Shaping a Nanobody Against a STAS/SEC14 Domain Protein

A surface that mixes acidic and oily side chains poses a double problem: a binder must cover the hydrophobic groups without leaving nearby charges unpartnered. This site, on a STAS/SEC14 domain-containing protein from Bacteroidota, combined a helix, neighbouring strands and polar loops. Nothing was measured in the laboratory; all structures and outcomes were computed.

Target sequence: MTQALEHHLSLSFGEITVYNDYVYTIMNEGITVQPNFNDILLAVAEIYYSDREFVYITHRINSYSIDPIIYLETSKIKNLKGFIAVCPNKSLIESFRVEKLFFNKPFAVYQTLDEALKYKEKLLSGEH

Starting nanobody: QVQLVESGGGLVQAGGSLRLSCAASGLTGGFRGMGWFRQAPGKEREFVAAISRRGRTLYADSVKGRFTISRDNSKNTQYLQMNSLKPEDTAVYYCAARSSGGRRYGIIEAYWGQGTQVTVSS

Folding the sequences together gives this model.
């Protein structure tokens, strides 16, 4: 009886869903992502991915603010292989240019979740 | 034969406390992450708390400050201390645990208990 889904976490800043090899987030409208988000993501990495690598996928449905320096600490999570943003609004993709500079591992942006999931497989297989 | 057995549920007045236990057995090498979910009638199952093998914790905002998760690795048992209980905490509480499979690229599976009822009366 395999239960790879069902770890959905509703938190004050948004929703986190834990899949077998990736964590999927949707941030709430209008929030500012605080530095303590890294403490939450580190807990997820340690609780759910302690003996495997995983990928972070965020789906930018809502508008929110993030200080890009947060990504420096996010990059230090040992078993995190990469960061993928799903950004359906093509006109907003350029805004990720600054965020990418602060993340010291693979960082990609796609318009669809299907594209993100394909790239996740490449990251976890060691190809990219 | 992985088994997760919850205990400690029951009926309690609002403002009261309960301590849930979840004993896990049948997995060589022990369990990695452990945690609790709950499901109220007519609602989706929701996250309550989780704990890593090394004791790092994560809580849903609705229980933070009131609930404390802990574990005893020598007994493969986790505990949920629930204080200041409210009627909205009424639910079936499910223990969950992840295997310590050791595989870097394999699928890591979660196991679930059958649940224990917690009822908080006003």
């Amino acid at each position: 009886m395999t239960q790879a889904l069902e770890h959905h976490l509703s938190l004050s800043f948004g929703e986190i869903t834990v899949y077998n090899d990736y964590v999927y987030t949707i941030m709430n409208e209008g929030i500012t992502v605080q530095p303590n988000f890294n403490d939450i993501l580190l807990a997820v990495a340690e609780i759910y991915y302690s003996d495997r690598e995983f990928v972070y996928i965020t789906h930018r449905i809502n508008s929110y603010s993030i200080d890009p320096i947060i990504y420096l600490e996010t990059s230090k999570i040992k078993n995190l292989k990469g960061f993928i943003a799903v950004c359906p609004n093509k006109s907003l993709i350029e805004s990720f240019r600054v965020e990418k500079l602060f993340f010291n591992k693979p960082f990609a942006v796609y318009q669809t979740l299907d594209e993100a999931l394909k790239y996740k497989e490449k990251l976890l297989s060691g190809e990219h | 034969q992985v088994q997760l057995v919850e205990s400690g549920g029951g009926l309690v007045q609002a403002g009261g406390s309960l301590r849930l236990s979840c004993a896990a057995s049948g997995l060589t090498g022990g369990f990695r992450g452990m945690g609790w979910f709950r499901q109220a009638p007519g609602k989706e199952r929701e996250f309550v708390a989780a704990i890593s093998r090394r004791g790092r914790t994560l809580y849903a905002d609705s229980v933070k400050g009131r609930f404390t998760i802990s574990r005893d690795n020598s007994k493969n048992t986790q505990y949920l201390q629930m204080n200041s209980l409210k009627p909205e905490d009424t639910a079936v509480y499910y223990c969950a645990a992840r295997s310590s499979g050791g595989r870097r690229y394999g699928i890591i599976e979660a196991y679930w208990g059958q649940g224990t009822q917690v009822t908080v009366s006003s």

Numbering runs sequentially along each chain, without an antibody scheme. Initially, the nanobody's CDR2 loop lay against the target's helix at Glu46 and Ile47, CDR1 and CDR3 reached the target's Asp51 loop, and framework phenylalanines covered its strand residues His7 and Leu9. Each round applied swaps to the baseline, the best nanobody so far, which changed only where stated.

Round 1. Arg56→Asn/Arg98→Ile was predicted to be very harmful, leaving no reliable pose. In CDR2, Arg56 had lain along the target's Leu42 and Ala43 and formed a salt bridge with Glu46. In CDR3, Arg98 had hydrogen-bonded to the target's Tyr48 backbone. Asparagine lacks the charge for the first role, and isoleucine the donor for the second.

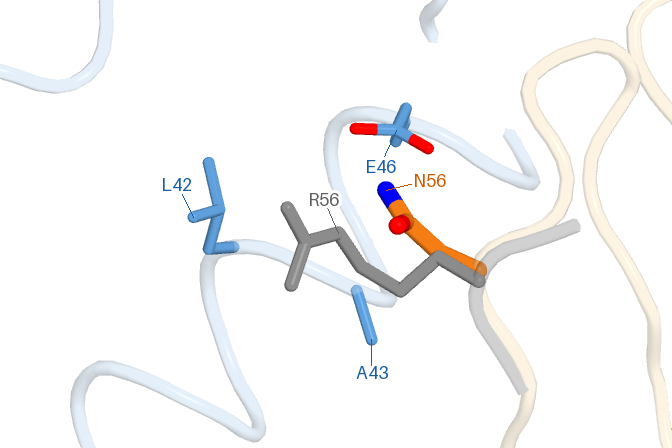
Arg56→Asn on the earlier pose beside Leu42, Ala43 and Glu46, with the old side chain gray, the new orange and the target blue. Dashes in these pictures mark polar contacts in a single prediction; the text follows the consensus of the predictions, so the two can differ.

Round 2. Ser52→Lys/Arg56→Asp was also predicted to be strongly harmful, and the nanobody found no convincing placement. Ser52, in CDR2, had hydrogen-bonded to the target's Glu46 and nestled against Ile47. Lysine may have been too long there, while aspartate would face Glu46 with a like charge.

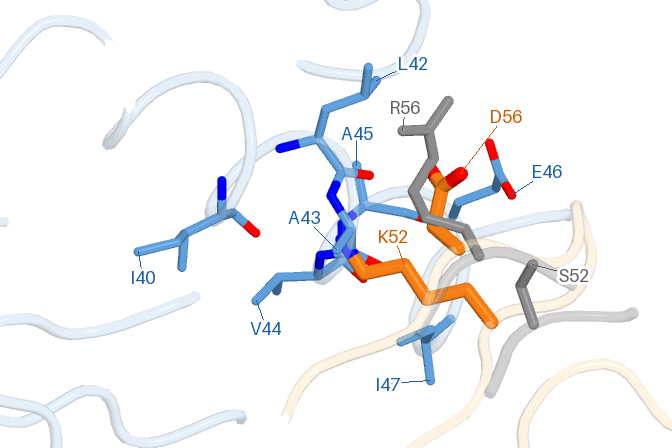
Ser52→Lys/Arg56→Asp on the earlier pose, near Ala43, Glu46 and Ile47.

Round 3. For Ser52→Gly/Arg56→Glu, the prediction was again severe harm, with no dependable complex. Glycine added no bulk but removed the hydroxyl, and glutamate reversed the charge. The target's Glu46 would thus lose both side-chain partners, a plausible cause.

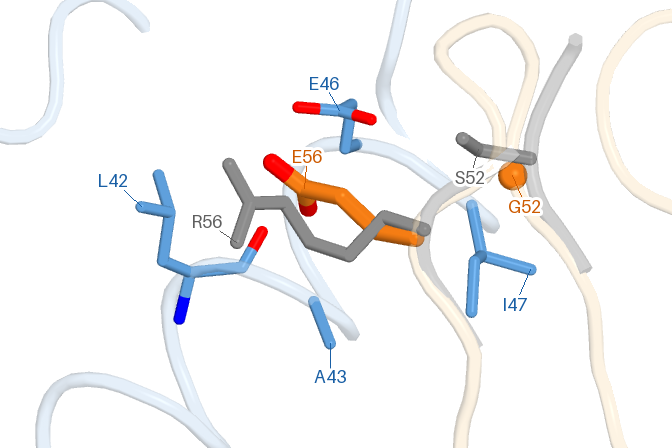
Ser52→Gly/Arg56→Glu on the earlier pose, near Leu42, Ala43, Glu46 and Ile47.

Round 4. Ile107→Pro/Glu109→Phe, in CDR3, was predicted to be helpful and became the baseline. Glu109 had only grazed the target, whereas phenylalanine rested on its His7 and Tyr48, rings well suited to an aromatic partner. Proline, like isoleucine, merely brushed the target's Asn20. The pose shifted: the nanobody's Arg104 gained a salt bridge to Asp21, and its Arg32 left Asp51. The new packing probably contributed, though neither swap was tested alone.

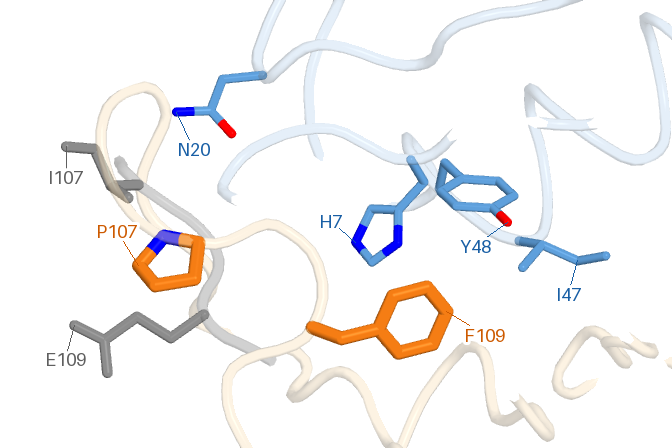
Ile107→Pro/Glu109→Phe near His7, Asn20 and Tyr48, with the old binder laid onto the new pose.

Round 5. Ala50→Tyr/Gly101→Arg was predicted to be highly harmful, and no credible pose emerged. Ala50, in CDR2, had sat against the target's Ile47, where a large ring might not fit. Gly101, in CDR3, had lightly touched the target's Asp51; any attraction offered by arginine did not rescue the pair.

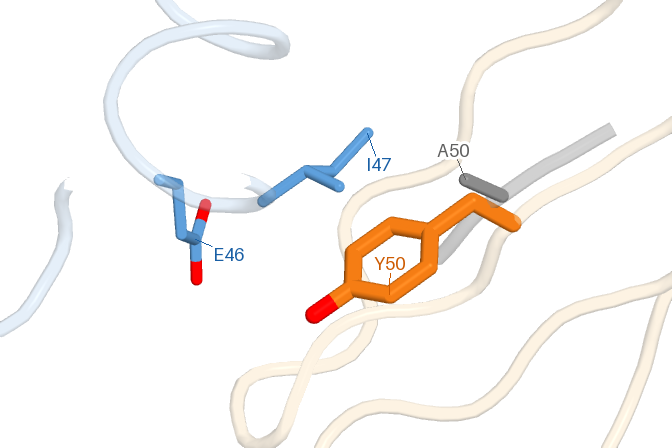
Ala50→Tyr beside Glu46 and Ile47.

Round 6. Ala50→Arg/Arg98→Tyr was predicted to do great harm. Arg50 still touched the target's Ile47 and added a hydrogen bond to Tyr48. Tyr98 kept the packing on Tyr48 but lost arginine's bond to that residue's backbone and its salt bridge to Asp51. The pose moved, and the new bonds that formed apparently could not compensate.

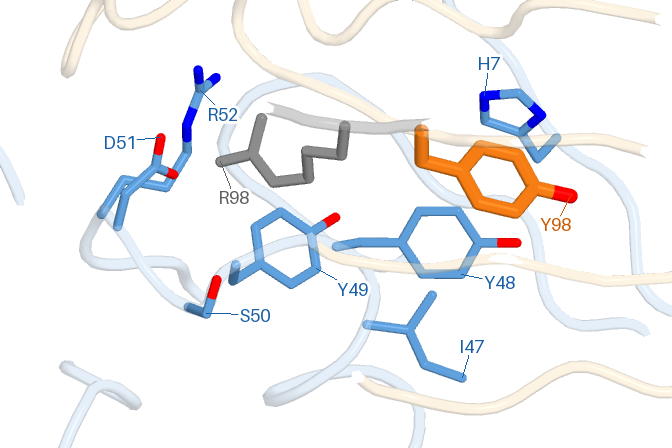
Arg98→Tyr among Tyr48, Asp51 and Arg52.

Round 7. With Arg56→Asn/Arg104→Glu, the predicted effect was very harmful and the pose became uncertain. Besides removing the bridge to the target's Glu46, the pair put an acid where Arg104, in CDR3, had paired with the target's Asp21 and Glu121. Either change could have been responsible.

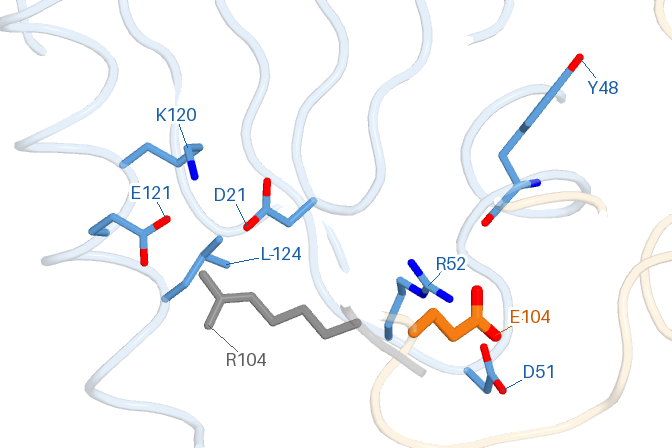
Arg104→Glu on the earlier pose, near Asp21, Lys120 and Glu121.

Round 8. Gly102→Arg/Arg103→Ser was predicted to be helpful and was carried forward. These CDR3 positions had made backbone hydrogen bonds to the target's Asp51 and Arg52, respectively, yet their replacements only skimmed that loop. The contacts did not explain the gain.

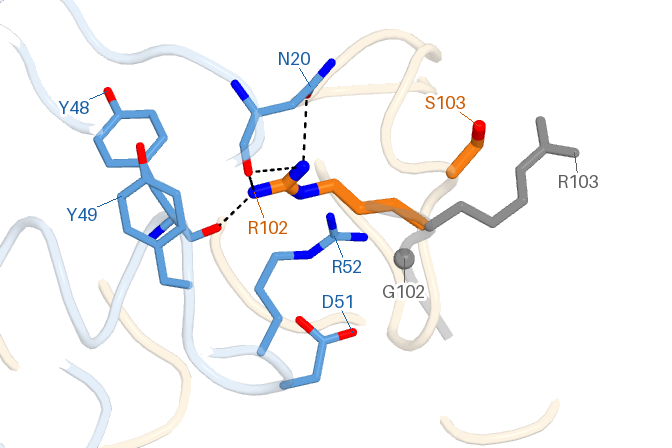
Gly102→Arg/Arg103→Ser near Asp51 and Arg52.

Round 9. Leu58→Phe/Tyr105→Phe was predicted to be severely harmful. In CDR2, Leu58 had fitted among the target's Leu9, Ala43, Val44 and Ile47. Phenylalanine reached Ile40 but lost Val44 and Ile47, suggesting that a flat ring suited this hollow less than a branched chain. Position 105, in CDR3, remained peripheral, while the nanobody's Arg98 and Gly101 lost their bonds to Asp51.

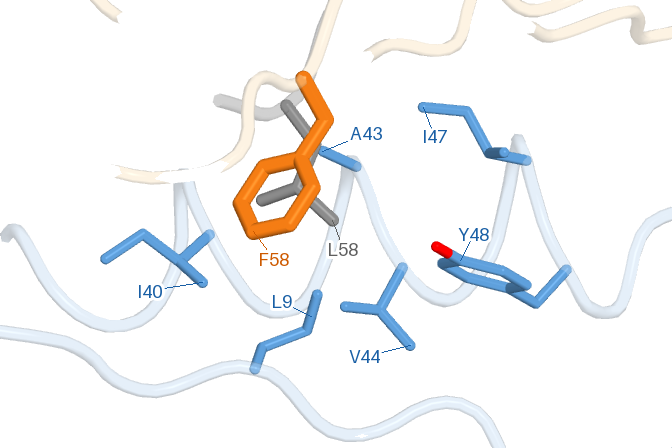
Leu58→Phe among Leu9, Ile40, Ala43, Val44 and Ile47.

Round 10. Pro107→Ala/Ile108→Ala was predicted to be harmful. Ile108, in CDR3, had packed against the target's His7, Val18, Tyr19 and Tyr48, whereas alanine scarcely reached Glu6. Ala107 made more contact than proline had, meeting the target's Tyr48 and Tyr49, but this probably could not replace the buried isoleucine.

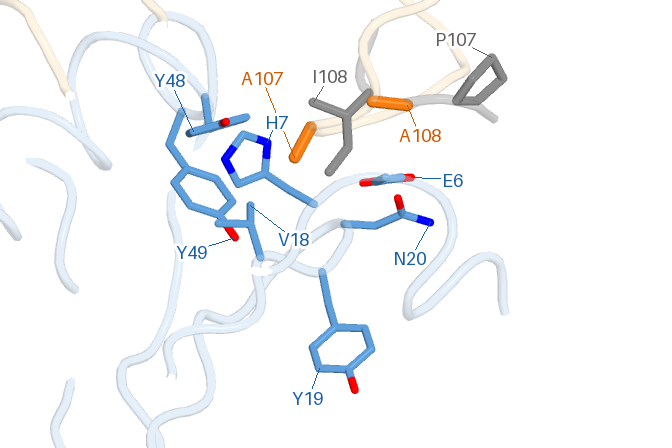
Pro107→Ala/Ile108→Ala near His7, Val18, Tyr19, Tyr48 and Tyr49.

Round 11. For Leu58→Phe/Gly101→Pro, the prediction was one of great harm. The ring again missed the target's Val44 and Ile47, and this time Ala43 too, lying instead against Leu9, Leu11 and Ile40. Proline, which has no backbone NH, touched the target's Asp51 without glycine's hydrogen bond. Both losses may have mattered.

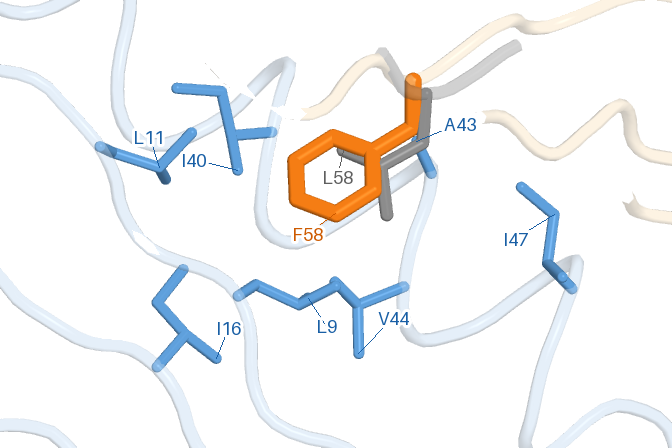
Leu58→Phe among Leu9, Leu11, Ile40, Val44 and Ile47.

Round 12. Arg104→Ser/Gly106→Asp was predicted to be harmful. Serine retained a backbone bond to the target's Asn20 but gave up the salt bridges to Asp21 and Glu121. Asp106 lost glycine's own backbone bond to Asn20, perhaps because this stretch of CDR3 needed a conformation that glycine adopts more easily.

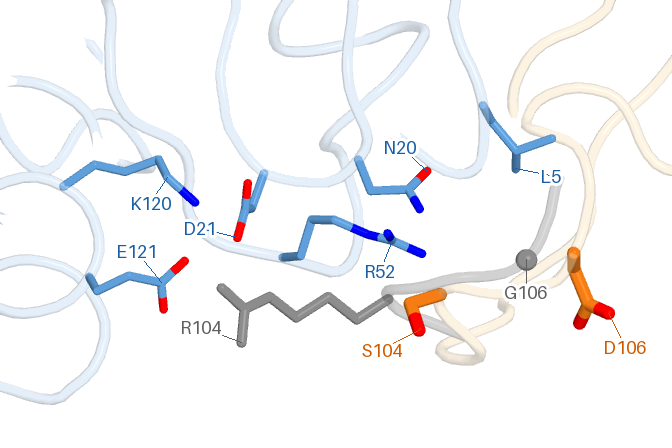
Arg104→Ser/Gly106→Asp near Asn20, Asp21 and Glu121.

Round 13. Ser52→Thr/Tyr59→Asp, in CDR2, was predicted to be very harmful, yielding no trustworthy pose. Threonine keeps a hydroxyl, but its extra methyl might have crowded the target's Glu46 and Ile47. Tyr59 had hardly touched the target's Leu11, although replacing it could have unsettled the nanobody itself.

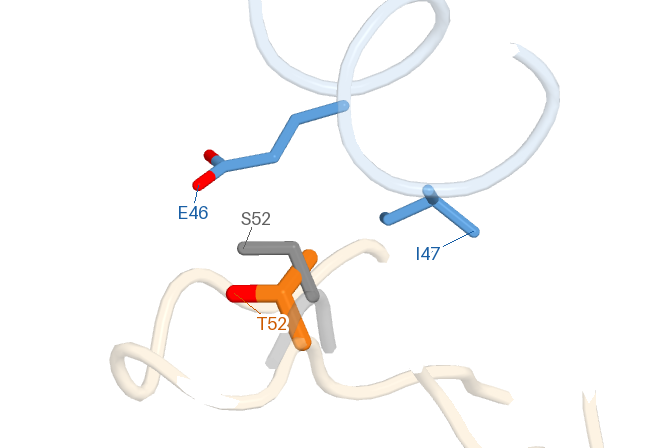
Ser52→Thr beside Glu46 and Ile47.

Round 14. Arg104→Tyr/Phe109→Tyr was predicted to be helpful and became the baseline. Tyr109 preserved the packing on the target's His7 and Tyr48 and added a hydrogen bond to Tyr48. Tyr104 bonded through its backbone to the target's Arg52; the old salt bridges vanished, as did a like-charge approach to Lys120. The nanobody's Arg32 again contacted Asp51. The bridges from position 104 thus appeared dispensable, though neither tyrosine could be credited alone.

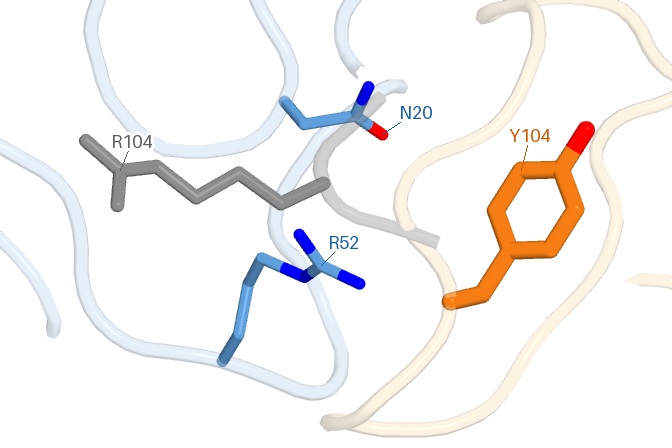
Arg104→Tyr near Asn20 and Arg52, with the old binder laid onto the new pose.

Round 15. Ser52→Tyr/Arg56→Phe was predicted to be strongly harmful, with no well-defined complex. Aromatic rings might seem suited to the target's Leu42 and Ile47, but these probably crowded the helix while removing the salt bridge to Glu46.

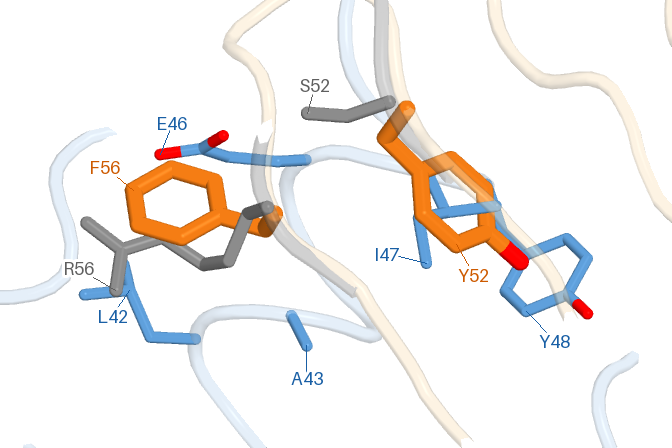
Ser52→Tyr/Arg56→Phe on the earlier pose, near Leu42, Glu46 and Ile47.

Round 16. Severe harm was predicted for Arg32→Asp/Ser52→Lys, which could not be placed reliably. In CDR1, Arg32 had formed a salt bridge with the target's Asp51, which aspartate would tend to repel. Lysine again replaced the compact serine at the target's Glu46, so the causes could not be separated.

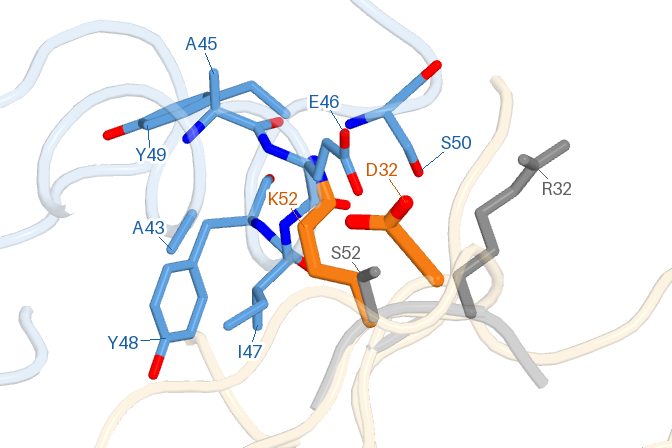
Arg32→Asp/Ser52→Lys on the earlier pose, near Glu46, Ile47 and Ser50.

Round 17. Gly106→Ser/Ile108→Leu was predicted to be harmful. Serine, like aspartate earlier, lost the backbone bond to the target's Asn20. Leucine kept the target's Glu6, His7 and Val18 but no longer met Tyr19, Asn20 or Tyr48. Since the two isomers are equally bulky, branching may have mattered here.

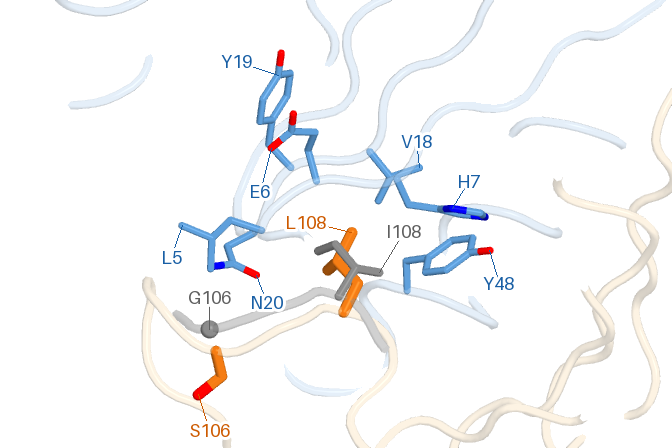
Gly106→Ser/Ile108→Leu near His7, Val18, Tyr19, Asn20 and Tyr48.

Round 18. Ser52→Arg/Arg56→Lys was predicted to be very harmful, leaving the pose unresolved. Both residues could in principle pair with the target's Glu46, so positive charge alone was evidently insufficient. Arginine may have overfilled the serine's place, and lysine lacks arginine's broad hydrogen-bonding group.

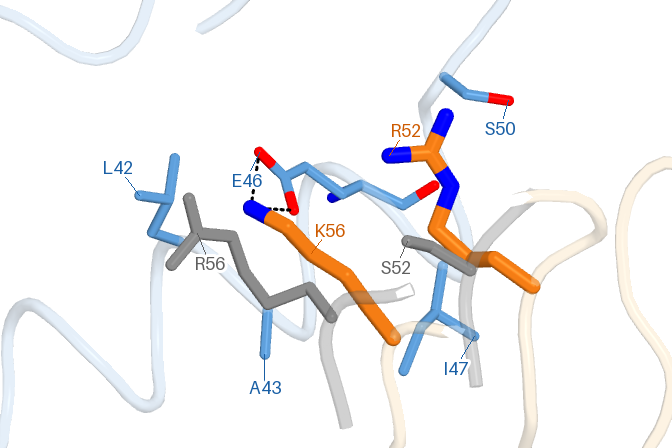
Ser52→Arg/Arg56→Lys on the earlier pose, near Leu42, Glu46 and Ile47.

The best design was the baseline from round 14, carrying Gly102→Arg/Arg103→Ser/Arg104→Tyr/Ile107→Pro/Glu109→Tyr, all in CDR3. It was predicted to be far better than the start, with a confidently modelled interface.

Final nanobody: QVQLVESGGGLVQAGGSLRLSCAASGLTGGFRGMGWFRQAPGKEREFVAAISRRGRTLYADSVKGRFTISRDNSKNTQYLQMNSLKPEDTAVYYCAARSSGRSYYGPIYAYWGQGTQVTVSS

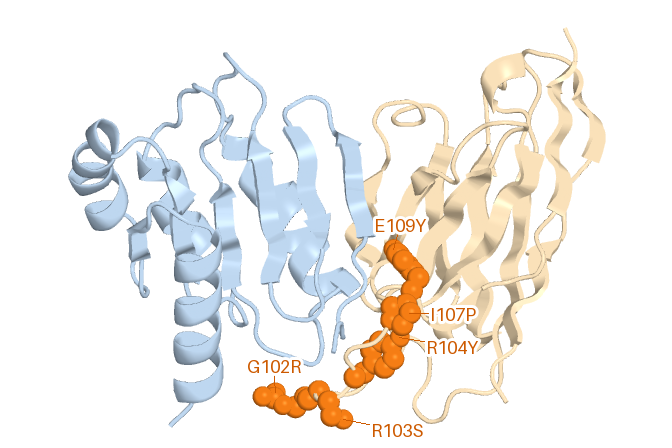
The whole final complex, with the target pale blue, the binder pale orange and the changed side chains as orange spheres.

Because swaps always came in pairs, preferences at single positions remain inferences. Against the target's helix, the predictions favored a small Ala50 on Ile47, a branched Leu58 beside it, and Ser52 with Arg56 to satisfy Glu46. The nanobody's Arg98 held the target's Tyr48 backbone, while Arg32 and the Gly101 backbone met Asp51. Framework Phe37, Phe47 and Asp61, never varied, engaged the target's His7, Leu9 and Ser12.

Along the rest of CDR3, the predictions favored Gly106 for a backbone bond to the target's Asn20, Ile108 packed among His7, Val18, Tyr19 and Tyr48, and an aromatic residue at 109 against His7 and Tyr48, with tyrosine adding a hydrogen bond. Positions 102 to 104 and 107 tolerated change. The predictions disfavored added bulk at 50, 52 or 58, replacement of either glycine at 101 and 106, a smaller or differently branched residue at 108, and acids facing the target's carboxylates.